# Point mutations in a minibinder against a homing endonuclease associated repeat-containing protein

The target is a homing endonuclease associated repeat-containing protein from Intestinimonas butyriciproducens.

Target sequence: MKQKKRGRFPGDIWFQRNVENLMRKTLREQQAQGKMRGTTVEDLRGTAWYKEEFQKHAKLFREIQKTQAEERAAHARSASLKEQAETAAMTERDKLWAAEHEGDSDEELLAYLRRCAAELGHTPMRRREVVGSTYISERFGNWAVALTMAGLRLPKKKQPKNTAINAYLKRRQNAESET

Starting binder: NPDTVPLAGGLTRAEVRTFFHLILLRLLRPRIRKMRRNGASERSKRRVRRILREIARNPATRRAARRLLRLV

Computed backbone of the complex, before any changes:
């Protein structure tokens, strides 16, 4: 739960650390428009009002940072709800399949997975790619085990280089990364 | 108006305020574009509009602030 470190700097601290660069950049833009000629960042910092105006506007910078954090949180919630809806849809999709395949042996389920991979032209790394995947995943404990038992995914310590499916998928993947 | 009275050899308070308003606009512009692309909550939109309306009270930055208000 440490992913919220972005935005850990309050707006006034962030503004303090970046204010010189922002001021120089803003001055260059104004001077390119013929405005504020001859004014330096040091001139601005030397004014009687700089500290007061800085503090006032640091609060507004904090509000801007808060807006971004809220939008990130809302986006993450939306993505989580979409994932939950996809999971529910897969479970519903697979109910009839599960009933029809309740009597299938482990070997029959694994043969079905191999047929699915052959039809797709790649290992179905995501359960949504296979009708019945929720049932199969439960039977074998998790999806990775089901794929490994089917020979579609390598065990941690071995990778069979010579399986036709793995070789094909590797060649396809390499060709895509070269374009 | 005391905000427009220059100090001897220095910038007025109004000039310093304008400069910080320009910095705020610089920071808000890309955030508004992101809010438009991704959608934004009404609370976030209200906050950004409030800040932009305050900047728009400044004659020197009014036009730029109003331009951004149309996008929020």

All structures and effects on binding are computed predictions, and none has been tested experimentally.

## Step 1: L11F

Binder Leu11, in a loop before the first helix, rests against target Leu44 and Thr47. L11F is predicted to be a strongly affinity-reducing mutation. The variant has no reliable placement on the target, so contacts cannot explain the loss. The starting design remains the current lead.

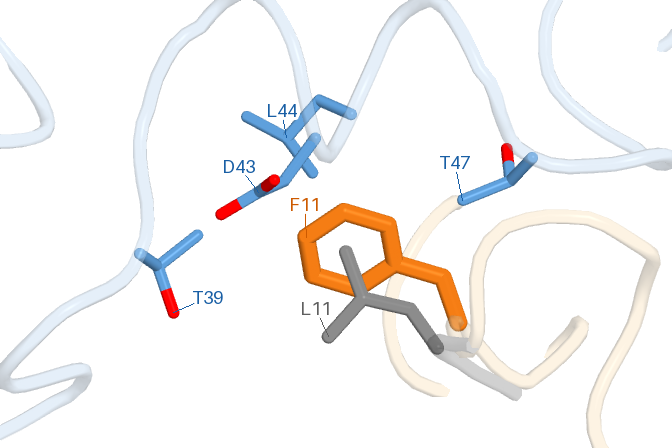
L11F overlaid on the earlier pose near target Thr39, Asp43, Leu44 and Thr47, with the old side chain gray, the new one orange and target residues blue. Each close-up shows one of several predicted models, with close polar atoms joined by dashes; a bond that most other predictions lack is treated as absent in the text.

## Step 2: L22Y

L22Y alters a first-helix leucine that touches target Gln30. The binder's predicted grip loosens sharply, and the mutation is dropped. No dependable complex emerges, perhaps because the larger, more polar tyrosine is hard to accommodate.

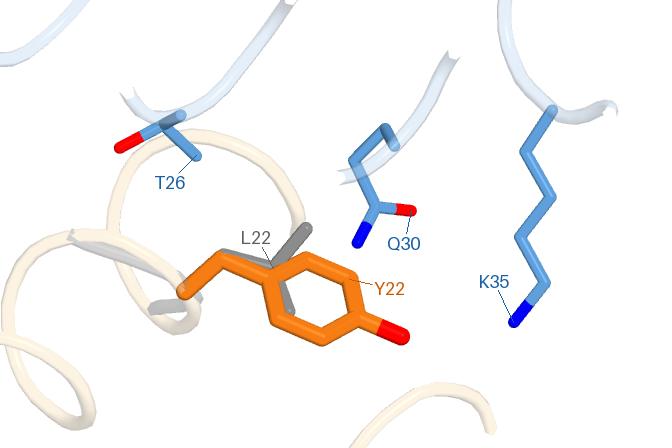
L22Y overlaid on the earlier pose, with target Thr26, Gln30 and Lys35.

## Step 3: F20L

Binder Phe20, on the first helix, nestles among target Tyr50, Glu53, Phe54 and His57. The F20L variant should bind far less tightly than the current lead and is set aside. Its position on the target is uncertain. Leucine is hydrophobic but probably cannot replace a flat ring in this largely aromatic pocket.

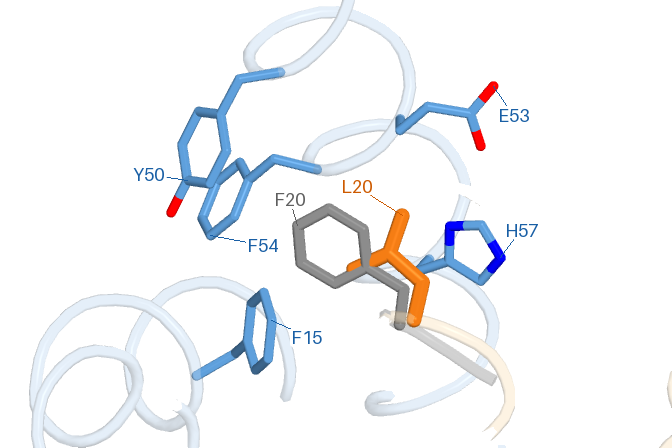
F20L overlaid on the earlier pose, with target Phe15, Tyr50, Glu53, Phe54 and His57.

## Step 4: L28V

Further along that helix, binder Leu28 meets target Ile64. The computed effect of L28V on binding is highly unfavorable, and leucine stays. The variant finds no convincing binding mode. Valine is shorter and less suited to helices, and either property could be responsible.

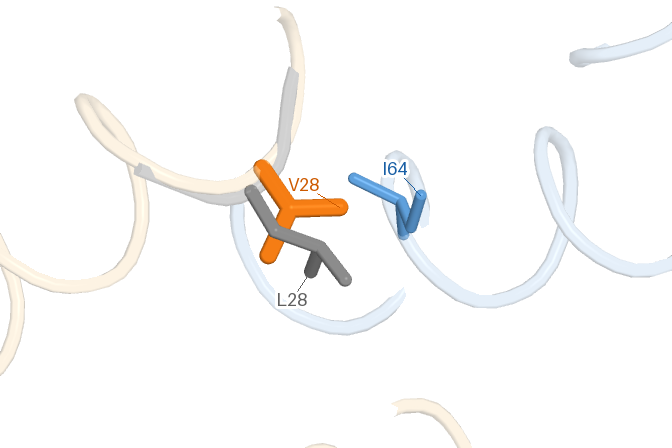
L28V overlaid on the earlier pose, with target Ile64.

## Step 5: L27V

The neighboring binder residue, Leu27, lies against target Leu22 and Phe61. Modeling L27V suggests much poorer binding, so the current lead stands. The complex is poorly defined, possibly because valine's short, branched shape does not match this hydrophobic patch.

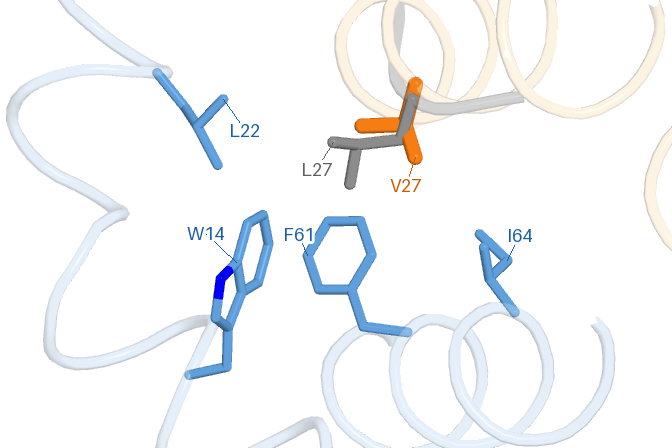
L27V overlaid on the earlier pose, with target Trp14, Leu22, Phe61 and Ile64.

## Step 6: F20A

F20A removes the binder ring that contacts target Tyr50, Glu53, Phe54 and His57. It is predicted to reduce affinity severely and is rejected. As with leucine, no trustworthy arrangement results, consistent with a pocket that needs a large aromatic occupant.

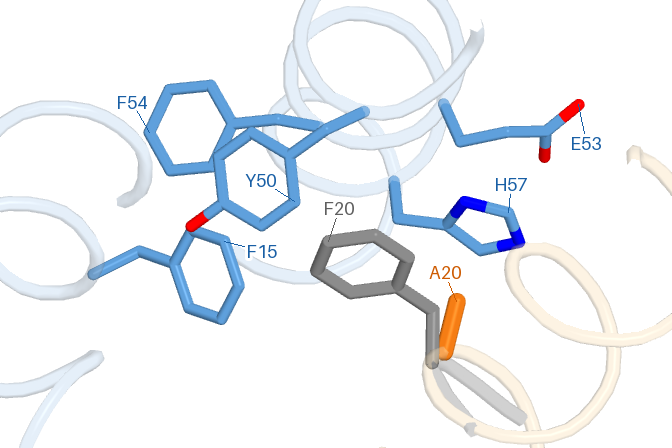
F20A overlaid on the earlier pose, with target Phe15, Tyr50, Glu53, Phe54 and His57.

## Step 7: T12I

T12I replaces a binder loop threonine that only grazes target Trp49. The modeled hold on the target weakens greatly, and threonine is retained. The variant cannot be placed with confidence, which so marginal a contact does not explain. Threonines often cap the start of a helix, and isoleucine lacks the necessary hydroxyl.

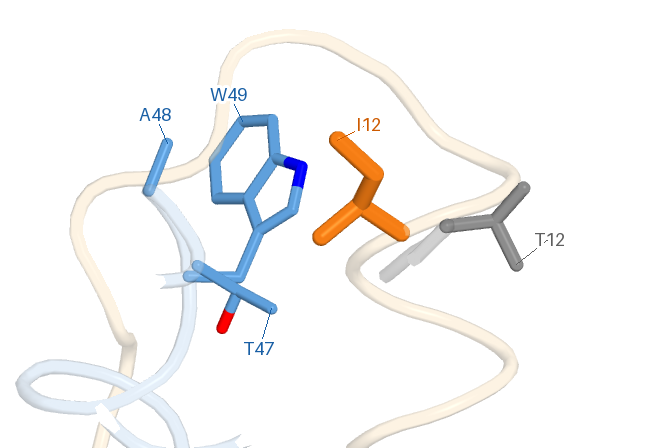
T12I overlaid on the earlier pose, with target Thr47, Ala48 and Trp49.

## Step 8: L27F

L27F puts a ring where binder Leu27 touches target Leu22 and Phe61. The variant is expected to bind far more weakly than the current lead and is discarded. It has no well-defined binding mode. Together with valine, this suggests that the site depends on leucine's shape as well as its hydrophobicity.

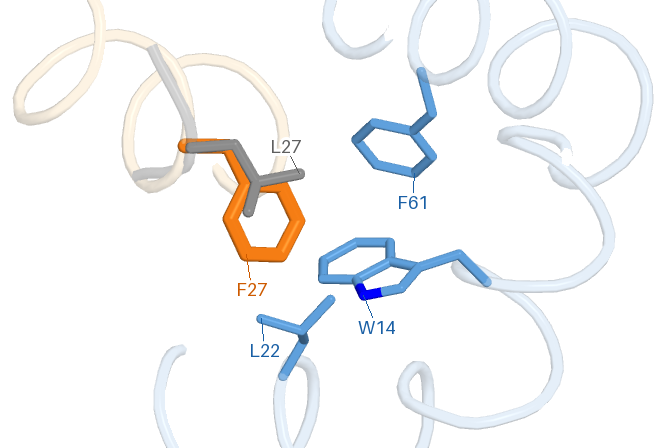
L27F overlaid on the earlier pose, with target Trp14, Leu22 and Phe61.

## Step 9: L7Q

Binder Leu7, in the N-terminal loop, leans on target Ala48. The predicted effect of L7Q on binding is very unfavorable, leaving the starting design in place. No credible complex is obtained. A polar amide may be a poor substitute in this small nonpolar contact.

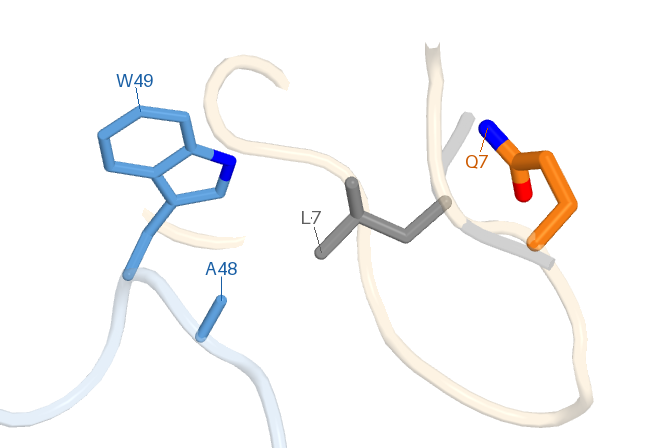
L7Q overlaid on the earlier pose, with target Ala48 and Trp49.

## Step 10: P30R

Binder Pro30 lies within the first helix and makes no steady contact with the target. Modeling P30R suggests better binding, and the variant becomes the current lead.

Arg30 merely brushes target Leu22. Elsewhere, binder Leu7, Leu11 and Ile51 gain contacts with target Thr47, Met36 and Leu60, respectively. Binder Leu11 leaves target Thr47, Ser44 stops packing against target Glu71, and Arg31 loses its hydrogen bond to target Gln68. Proline disrupts helical hydrogen bonding, so its removal may matter more than arginine's arrival.

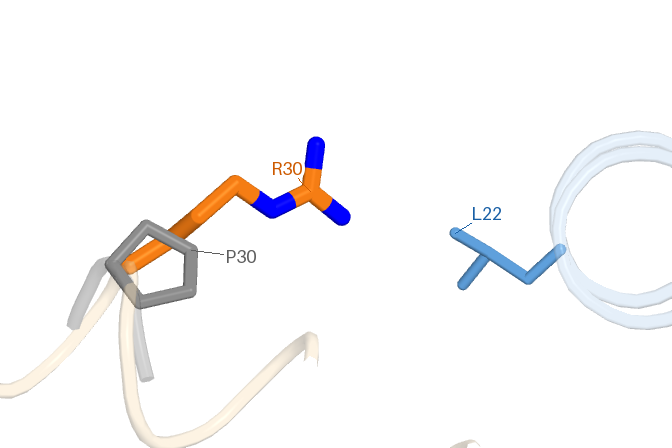
P30R with target Leu22.

## Step 11: L11F

L11F is now made in the Arg30 background, where binder Leu11 touches target Met36 and Leu44. It is predicted to enhance affinity and is carried forward with P30R.

The binder shifts, and Phe11 settles on target Met23, Thr26 and Leu27. Binder Val16 trades target Glu53 for Tyr50, Phe19 trades target Leu27 for Leu22, Phe20 adds target Phe15, and Leu7 leaves target Thr47. The ring plausibly covers this mostly nonpolar patch well. Since only P30R separates this variant from that of step 1, the benefit appears to depend on it.

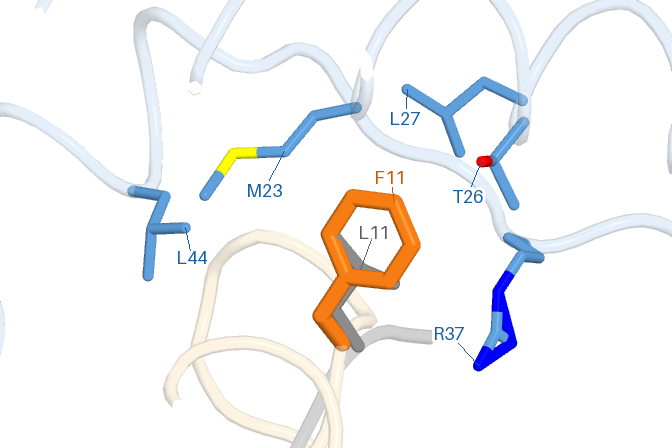
L11F with the old binder overlaid on the new pose, showing target Met23, Thr26, Leu27, Arg37 and Leu44.

## Step 12: R47M

R47M changes a second-helix arginine that contacts target Glu63, lies against the like-charged Lys66 and forms a salt bridge with Glu70. The binder's predicted grip loosens, and the mutation is not kept.

Met47 touches target Glu63, Ile64 and Thr67. Binder Ile51 also reaches target Ile64, while Arg31 loses that contact and Asn38 loses its hold on target Glu71. These neighboring disturbances may account for the decline.

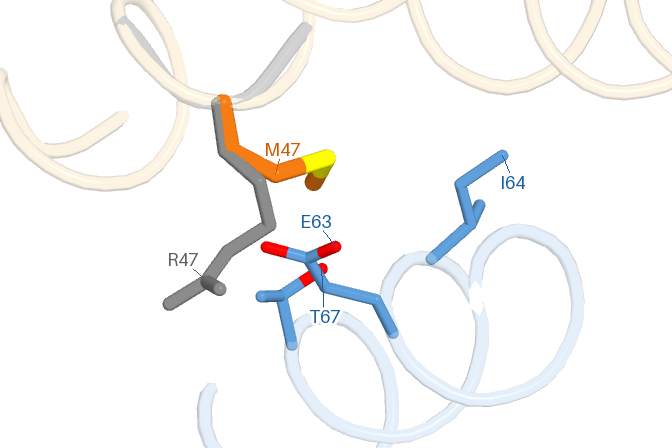
R47M with the old binder overlaid on the new pose, showing target Glu63, Ile64 and Thr67.

## Step 13: E15T

Binder Glu15, early in the first helix, has no persistent target contact. The E15T variant should bind far less tightly than the current lead and is dropped.

Thr15 likewise stays clear of the target, but binder Phe11 loses target Met23, and Asn38 no longer packs against target Glu71. Direct contacts offer no explanation. Threonine, a weaker helix former, may unsettle the helix and adjoining loop.

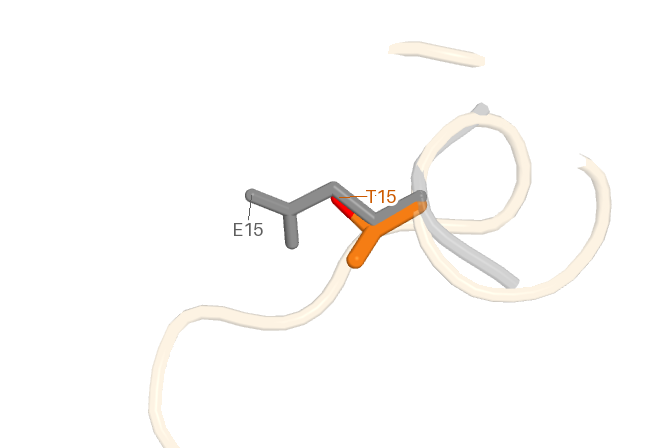
E15T with the old binder overlaid on the new pose, with no target residue close enough to draw.

## Step 14: R13L

Binder Arg13, near the start of the first helix, rests on target Trp49. The computed effect of R13L on binding is essentially null, so arginine stays.

Leu13 contacts target Trp49 and Glu53, and binder Asn38 picks up target His75. Either side chain can apparently offer a nonpolar surface to the tryptophan, with little need for charge.

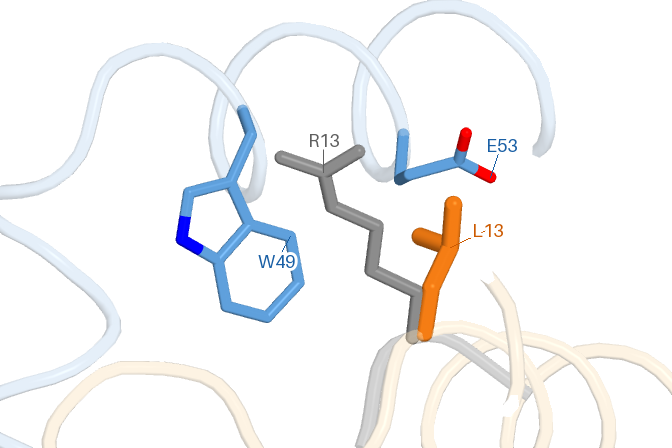
R13L with target Trp49 and Glu53.

## Step 15: R31L

Binder Arg31, on the first helix, lies along target Ile64 and Gln68 and forms a salt bridge with Glu71. Modeling R31L suggests poorer binding, and the current lead is unchanged.

Leu31 touches target Thr67 and Gln68 but cannot pair with the glutamate. Binder Ser41 takes over hydrogen bonding to target Glu71 from Asn38, which now meets target His75, and binder Ser44 leaves target Thr67. The new bonds seemingly fail to compensate for arginine's reach and charge.

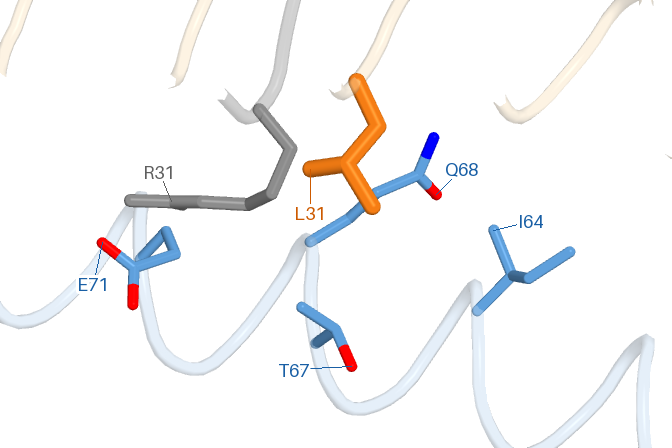
R31L with target Ile64, Thr67, Gln68 and Glu71.

## Step 16: R47T

R47T shortens the binder arginine that contacts target Glu63 and Lys66 and pairs with Glu70. It is predicted to be roughly affinity-neutral and is not adopted.

Thr47 touches target Glu63 and Thr67, and binder Ile51 gains target Ile64. Losing the salt bridge may be offset by relieving repulsion from Lys66. Methionine also removes the charge, so its penalty more likely reflects the disturbance of binder Arg31 and Asn38, which threonine spares.

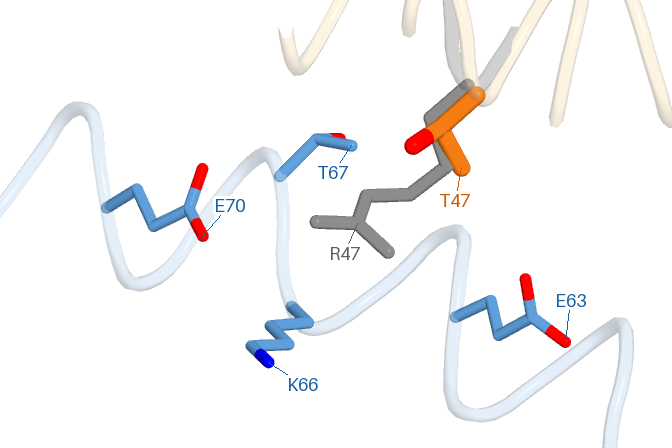
R47T with target Glu63, Lys66, Thr67 and Glu70.

## Final design and target preferences

The best design combines P30R and L11F. It has a confidently modeled interface and is predicted to bind far better than the starting binder.

Final binder: NPDTVPLAGGFTRAEVRTFFHLILLRLLRRRIRKMRRNGASERSKRRVRRILREIARNPATRRAARRLLRLV

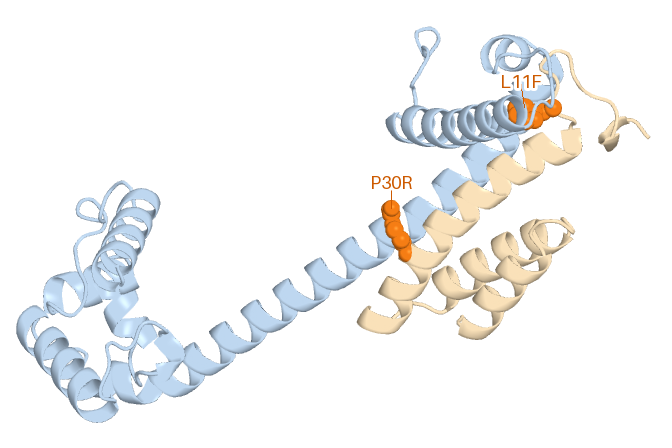
The final complex, with the target pale blue, the binder pale orange and the mutated side chains as orange spheres.

The predictions favor a first helix free of proline at position 30, presenting a hydrophobic face to the target. Binder Phe20 fills a pocket lined by target Phe15, Val19, Tyr50, Phe54 and His57, while Leu27 meets target Trp14 and Phe61, and Leu28 meets target Ile64. With Arg30 present, phenylalanine is preferred at position 11, against target Met23, Thr26 and Leu27.

Around this core, a long, positive side chain at binder position 31 suits target Glu71. Binder Arg17 and Arg50 pair with target Glu53 and Glu63 but were not varied. Charge appears optional at binder positions 13 and 47, which tolerate leucine and threonine, respectively.

The models disfavor Thr15, Leu31 and Met47 in the binder. They also argue against shrinking Phe20 or Leu28, resizing Leu27, and introducing Gln7, Ile12 or Tyr22, although those mutations were examined only in the starting design, which may be especially easy to dislodge.